Design review of a minibinder against tetratricopeptide repeat protein 38

The target, tetratricopeptide repeat protein 38 from Clupeocephala (possibly one domain of it): MIASSFRDCQAWKDEALPLSTSSNEASKLYDAILTQYVKWRNDETLGGIEGCISAIQTADPNFVMGHVISTGLELVATTSSPRLDERLASAVRRTVELASSQDISPREKLHVRAVELFSHGNCWFIFHALC

The starting binder, 83 residues long: GLLAALYLLAYILVERNMGGSPESILEFMKELVKVIEKYEDDDDDDEEIEQMAKIIIKYFKNKDSLDDEEKKNIKKILKKFAN

Computed backbone of the complex, before any changes:
Amino acid sequence: MIASSFRDCQAWKDEALPLSTSSNEASKLYDAILTQYVKWRNDETLGGIEGCISAIQTADPNFVMGHVISTGLELVATTSSPRLDERLASAVRRTVELASSQDISPREKLHVRAVELFSHGNCWFIFHALC
Amino acid sequence: GLLAALYLLAYILVERNMGGSPESILEFMKELVKVIEKYEDDDDDDEEIEQMAKIIIKYFKNKDSLDDEEKKNIKKILKKFAN
């Protein structure tokens, strides 16, 4: 069971940062990913960032921000253009479609928009040219 | 790359609740998205990267929601881009 110090759905809502999930486990795992990234350190008891991403998909496969963080980290890490990597392009498309099918907060919509923009190659082509 | 890495930092800062109002969070995010929307494929425009870094630094200042280790890591990342 994930530690109680991570924010559950109500804790996120209390901070005016509602997450579009009813799963307390998904909300806490999402918080754990953010924590590991900021500390620049994987937490092996949680299976690292990758383990938390997988667990979110089990806890709530429709959680938009779970898809945003998973796809966003992959977009930052990959050397392949989304136009040339069908799996990554499909993940972005699924994220956008899932977001469009739900009533998510304005904050969450802006994060989805950012993922979509990076996937269109405006920023991605520049990264490949530099590398 | 650089712009994507800066956005990811900003994304994390927003989700870690930097103590701003919901309106200030939305305005911050709108400013970031506008920078991303105007970024051109043709060149690596250092002005857009610097603009995004300045927006993040302005929003990050004096936030007490982060512990000392988190602040150190964020400042290290931002200094790479704010030169």

The site is mostly helical. A nonpolar stretch includes target Leu34, Val38, Ile69, Val76 and Phe118, with polar groups supplied by target Tyr30, Arg107, His111 and Arg113. The binder meets it with helices 1, 2 and 4. All structures and outcomes here are computed predictions, untested by experiment. Each variant makes substitutions in the baseline, the best binder up to that point.

The first variant changes leucine 2 to valine, leucine 3 to lysine, valine 14 to aspartate and lysine 30 to isoleucine. Binder Leu3 rests on target Phe118 and binder Lys30 on target Leu110, while the other two only graze the target. It scores far below the baseline, with no reliable binding mode. New charges beside nonpolar surface may be responsible, but no substitution is isolated.

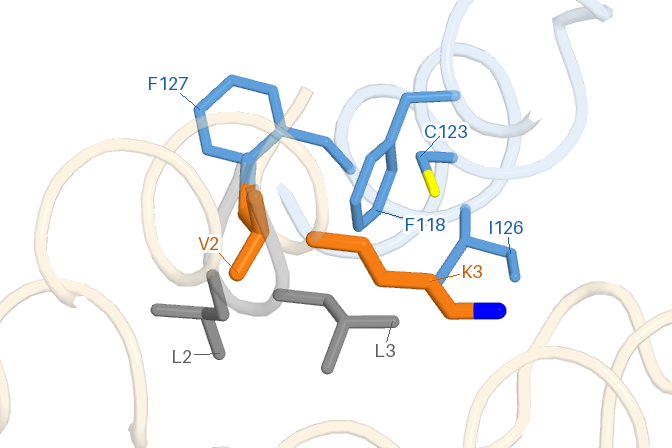
Leucine 3 to lysine and leucine 2 to valine near target Phe118 and Phe127, with old side chains gray, new ones orange and target residues blue. Only one of the repeated predictions is pictured each time, with dashes for its possible hydrogen bonds; only those that persist from model to model count as bonds in the text.

Leucine 9 to alanine shortens a helix 1 residue that has no lasting target contact. The calculation is essentially indifferent. Alanine also stays clear of the target, which probably explains the tolerance, and leucine is retained.

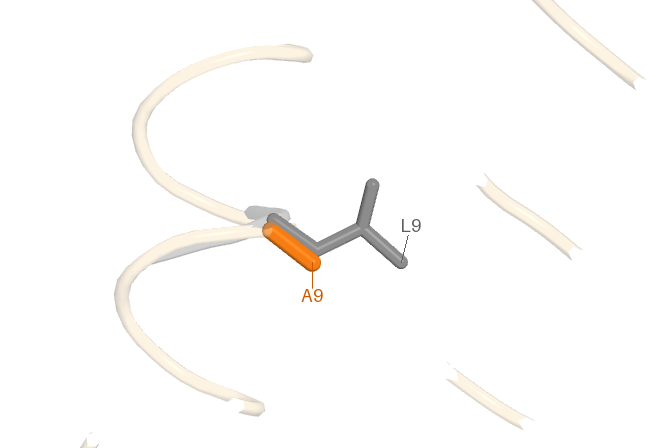
Leucine 9 to alanine, with no target residue close enough to draw.

Glycine 1 to valine adds a side chain at the amino terminus, which has no stable partner on the target. The calculation disfavors it. Valine only brushes target Val76, and the contacts do not explain the decline.

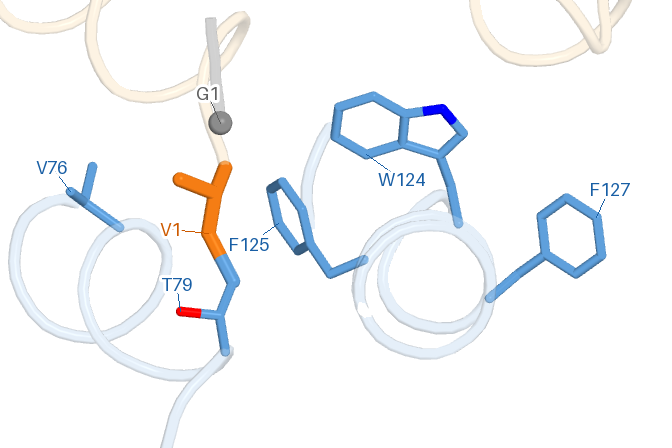
Glycine 1 to valine near target Val76 and Thr79.

Tyrosine 7 to phenylalanine removes the hydroxyl from a helix 1 residue that hydrogen bonds to target His111 and lies against Ala114 and Phe118. This variant scores below the baseline. The ring keeps its packing, so the lost hydrogen bond is the likely cost.

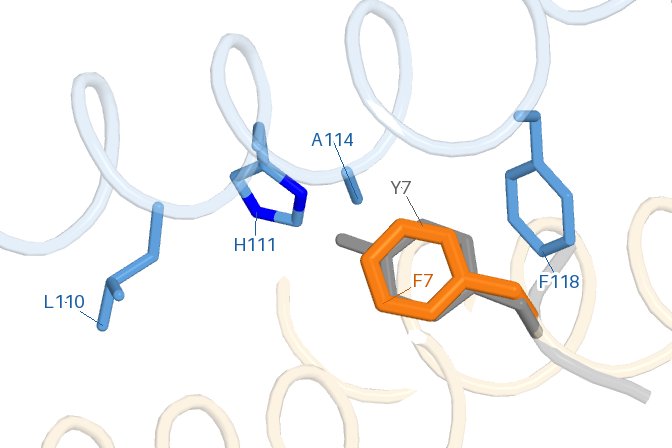
Tyrosine 7 to phenylalanine beside target His111, Ala114 and Phe118.

The next variant combines methionine 29 to aspartate, lysine 30 to glutamate, glutamate 40 to alanine and aspartate 41 to glutamate. In helix 2, Met29 lies against target Arg107, Leu110 and His111, and Lys30 against target Leu110. Of the two loop residues, only Asp41 has a partner, target Asn122. The combination is strongly disfavored, and the binder cannot be placed with confidence. A short, charged aspartate plausibly cannot replace methionine's nonpolar packing, though the other substitutions may contribute.

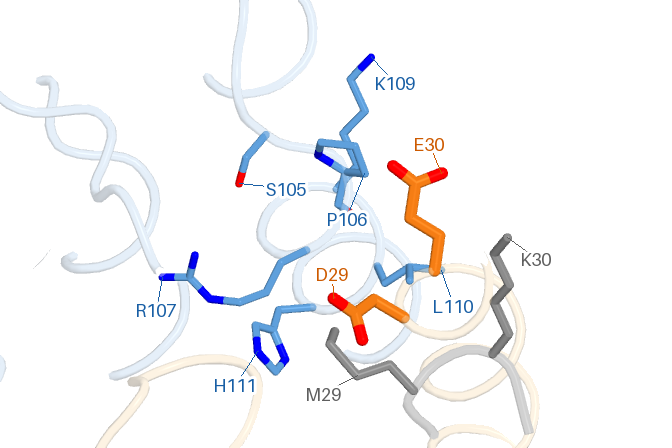
Methionine 29 to aspartate and lysine 30 to glutamate, overlaid on the baseline pose near target Arg107, Leu110 and His111.

Isoleucine 25 to glycine removes a helix 2 side chain in light contact with target Leu17 and Arg107. It falls below the baseline. Glycine makes no lasting contact, and neighboring packing shifts, with binder Met29 losing target Arg107. Glycine's flexibility may loosen the helix.

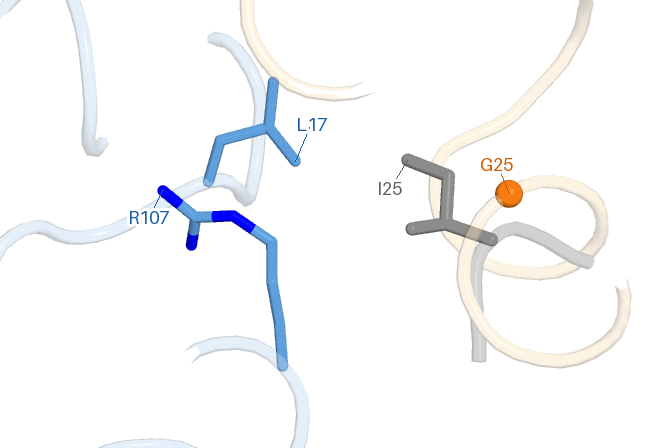
Isoleucine 25 to glycine near target Leu17 and Arg107.

Tyrosine 11 to phenylalanine alters a helix 1 ring that hydrogen bonds to target Tyr30 and nestles among target Met65, Val68, Ile69 and His111. It scores about level with the baseline, which stays. The hydrogen bond disappears while the packing survives, suggesting that the ring matters more here than the hydroxyl.

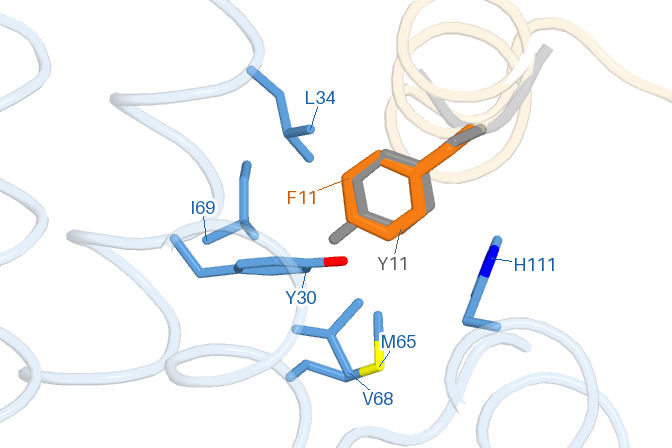
Tyrosine 11 to phenylalanine among target Tyr30, Met65, Val68 and Ile69.

Lysine 30 to glutamate, now alone, reverses the charge beside target Leu110. The calculation shows no real preference, and lysine stays. Glutamate makes the same contact, probably through its carbon stem, so this substitution alone does not explain the earlier combination's decline.

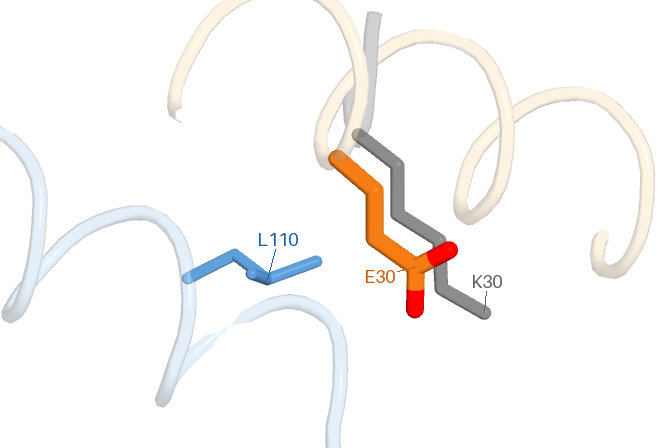
Lysine 30 to glutamate beside target Leu110.

Isoleucine 12 to leucine moves the branch in a helix 1 side chain touching target Tyr37 and Val38. The result is roughly a tie, leaving the baseline in place. Leucine reaches both residues, so either nonpolar shape seems to fit.

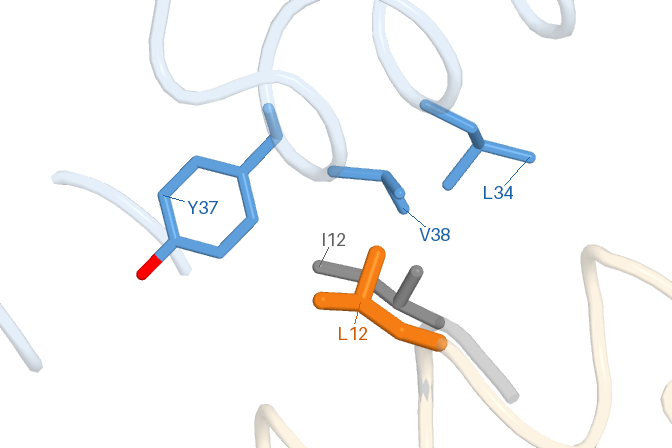
Isoleucine 12 to leucine against target Leu34, Tyr37 and Val38.

Another variant joins valine 14 to asparagine, glutamate 15 to lysine, leucine 26 to lysine and aspartate 43 to glutamine. Binder Glu15, in helix 1, hydrogen bonds to target Tyr30 and His111 and forms a salt bridge with Arg107. Binder Leu26 leans on target Pro106 and Arg107, while binder Val14 makes glancing contacts and Asp43 no lasting ones. It scores far below the baseline and yields no dependable pose. The likely problem is replacing the partner of target Arg107 with positive charge, with a second lysine added nearby.

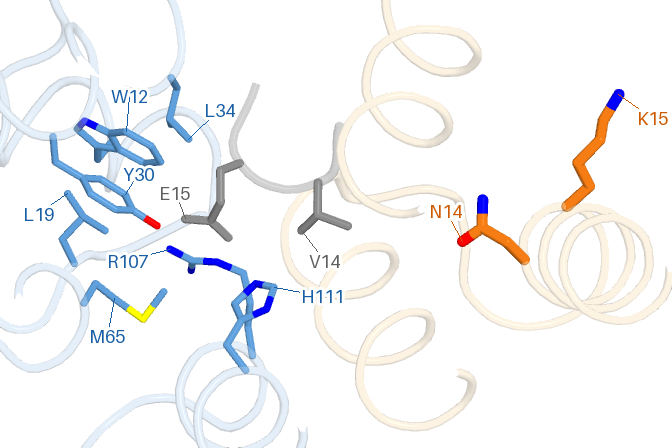
Glutamate 15 to lysine and valine 14 to asparagine, overlaid on the baseline pose near target Tyr30, Arg107 and His111.

Aspartate 43 to glutamine, by itself, neutralizes a loop residue outside the interface. It is neither favored nor disfavored, and is not kept. Glutamine also finds no partner, which points to the other three substitutions in the preceding variant.

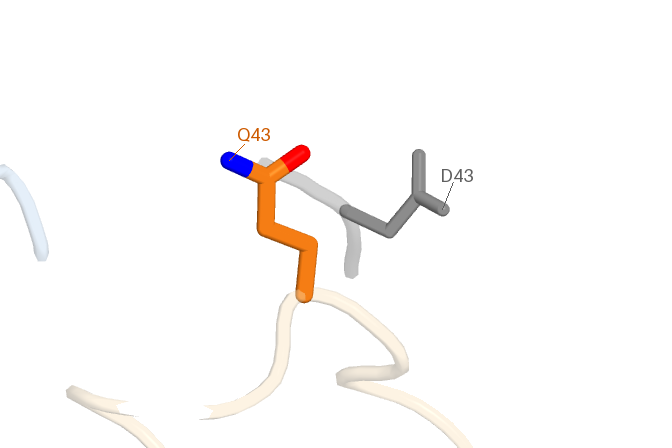
Aspartate 43 to glutamine, with the old binder overlaid on the new pose and no target residue nearby.

Next come leucine 2 to arginine, glutamate 15 to phenylalanine, leucine 26 to methionine and aspartate 41 to leucine. On the target, the old residues respectively graze Phe127, bond to Tyr30, Arg107 and His111, rest on Pro106 and Arg107, and touch Asn122. The calculation strongly disfavors the set. No trustworthy complex emerges, plausibly because phenylalanine cannot make glutamate's polar bonds, although position 15 again changes in company.

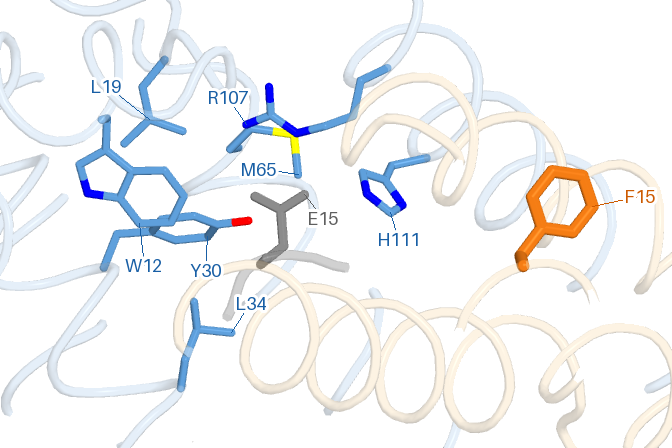
Glutamate 15 to phenylalanine, overlaid on the baseline pose near target Tyr30, Arg107 and His111.

A helix 1 variant changes alanine 4 to leucine, leucine 8 to methionine, tyrosine 11 to phenylalanine and arginine 16 to tyrosine. Binder Ala4 touches target Phe118, Leu8 meets target Tyr37, Leu73 and Val76, and Tyr11 bonds to target Tyr30. Binder Arg16 lies over target Leu34 and Val38 and hydrogen bonds to Thr35. This variant scores far above the baseline and replaces it.

Binder Leu4 now spans target Leu75, Val76 and Phe118, while Met8 trades target Tyr37 for Gly72. Binder Phe11 keeps its pocket apart from target Tyr30, and Tyr16 covers target Leu34, Thr35 and Val38. Fuller nonpolar packing probably explains the gain. Phenylalanine 11 is neutral alone, and the credit cannot be assigned to any one substitution.

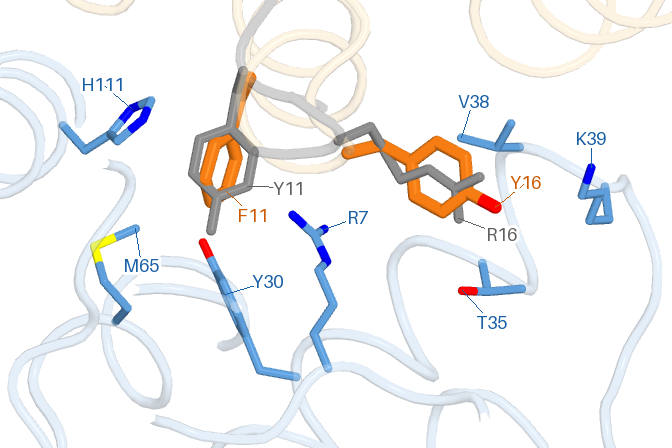
Tyrosine 11 to phenylalanine and arginine 16 to tyrosine near target Tyr30, Thr35, Val38 and Met65.

On this baseline, a variant changes leucine 4 to histidine, phenylalanine 11 to tyrosine, proline 22 to alanine and isoleucine 36 to glutamate. The first two pack as just described. In helix 2, Pro22 touches target Ala16, and Ile36 covers target Ala114, Leu117 and Phe118. The set is heavily disfavored, with no convincing placement. Since tyrosine 11 is tolerated in the starting binder, polar groups facing nonpolar surface at positions 4 and 36 are likelier causes.

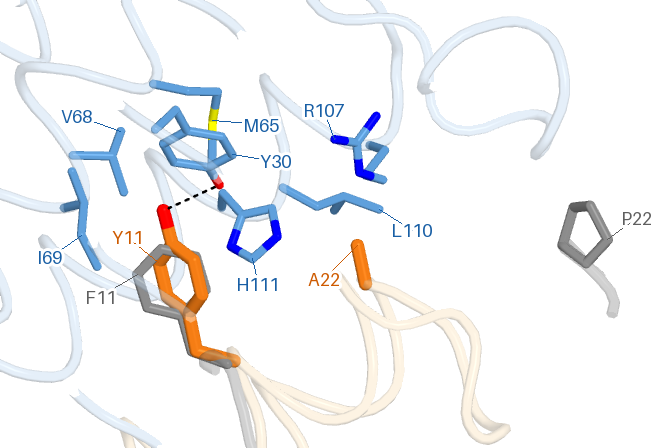
Phenylalanine 11 to tyrosine and proline 22 to alanine, with target Tyr30, Met65 and His111.

The following variant changes leucine 4 to methionine, tyrosine 7 to phenylalanine, methionine 29 to alanine and aspartate 41 to leucine. Binder Leu4 fills its nonpolar patch, Tyr7 bonds to target His111, Met29 meets target Arg107, Leu110 and His111, and Asp41 now lacks a partner. It lands far below the baseline. Binder Met4 keeps leucine's contacts and adds target Gly72, and Leu41 stays free. However, Phe7 loses the hydrogen bond and Ala29 reaches only target Leu110, two losses that probably add up.

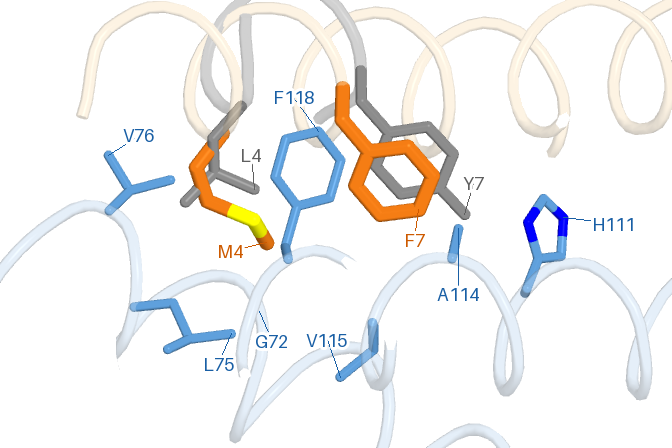
Leucine 4 to methionine and tyrosine 7 to phenylalanine near target Val76, His111 and Phe118.

Methionine 18 to proline alters the loop after helix 1, where methionine skims target Val38. The calculation favors it, and it becomes the baseline. Proline settles against target Leu17, and binder Tyr16 gains a backbone hydrogen bond with target Arg7, while binder Asn17 gives up its hydrogen bond to target Glu15 and its contact with target Leu17. Proline's restricted backbone may hold the loop in a suitable turn.

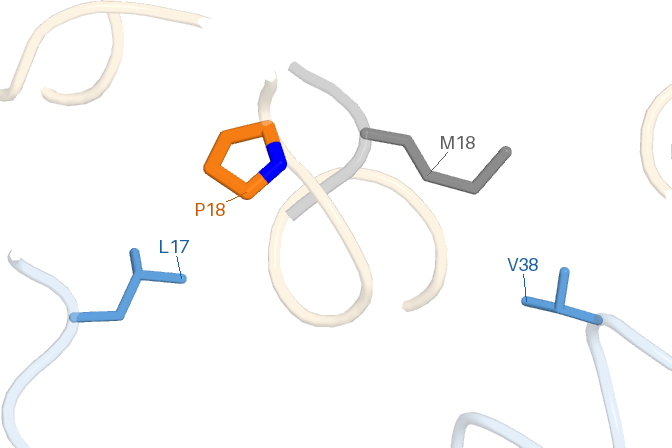
Methionine 18 to proline near target Leu17 and Val38.

Tyrosine 39 to tryptophan enlarges a loop ring resting on target Phe118 and Gly121. It scores much like the baseline and is not adopted. Tryptophan touches the same residues, so its extra surface apparently goes unused.

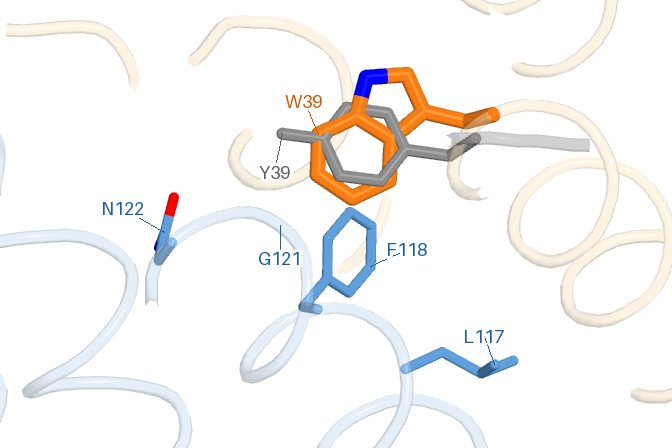
Tyrosine 39 to tryptophan beside target Phe118 and Gly121.

Glutamate 37 to arginine reverses a helix 2 charge lying against target Leu117. It is strongly disfavored by the calculation. The arginine sits close to target Arg113, making repulsion between like charges the likely reason.

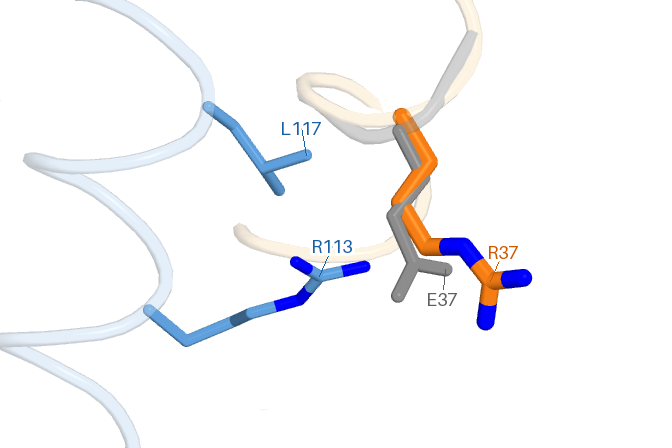
Glutamate 37 to arginine near target Arg113 and Leu117.

The best design carries alanine 4 to leucine, leucine 8 to methionine, tyrosine 11 to phenylalanine, arginine 16 to tyrosine and methionine 18 to proline. It scores far above the start, with a confidently predicted interface. Its sequence is: GLLLALYMLAFILVEYNPGGSPESILEFMKELVKVIEKYEDDDDDDEEIEQMAKIIIKYFKNKDSLDDEEKKNIKKILKKFAN

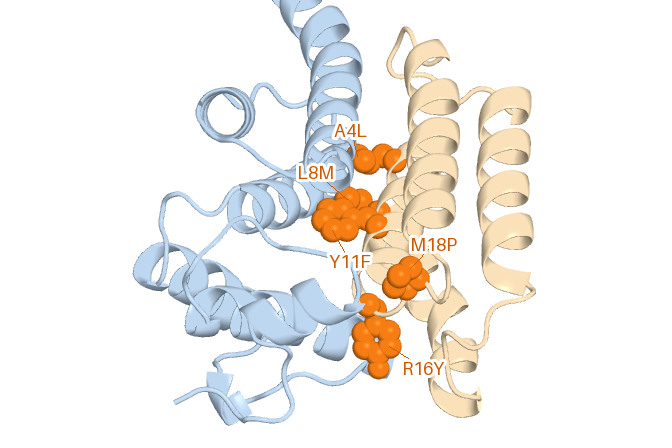
The final complex, with the target pale blue, the binder pale orange and side chains that differ from the start as orange spheres.

The predictions favor a binder whose first helix covers the nonpolar site with leucine at 4, methionine at 8 and tyrosine at 16, supported as a group, plus an aromatic ring at 11 and a branched nonpolar residue at 12. They favor keeping the binder's Tyr7 hydroxyl for target His111 and placing proline at 18. Combined variants also suggest retaining binder Glu15 for target Tyr30, Arg107 and His111, and sizable nonpolar side chains at 3, 26, 29 and 36. Helix 4 contacts target Tyr37, Lys39 and Trp40, but its preferences are untested. Binder positions 9, 30, 39 and 43 tolerate the single substitutions tried. The predictions argue against valine at 1, glycine at 25, new charges in the main nonpolar contacts, and arginine at 37, where glutamate better suits nearby target Arg113.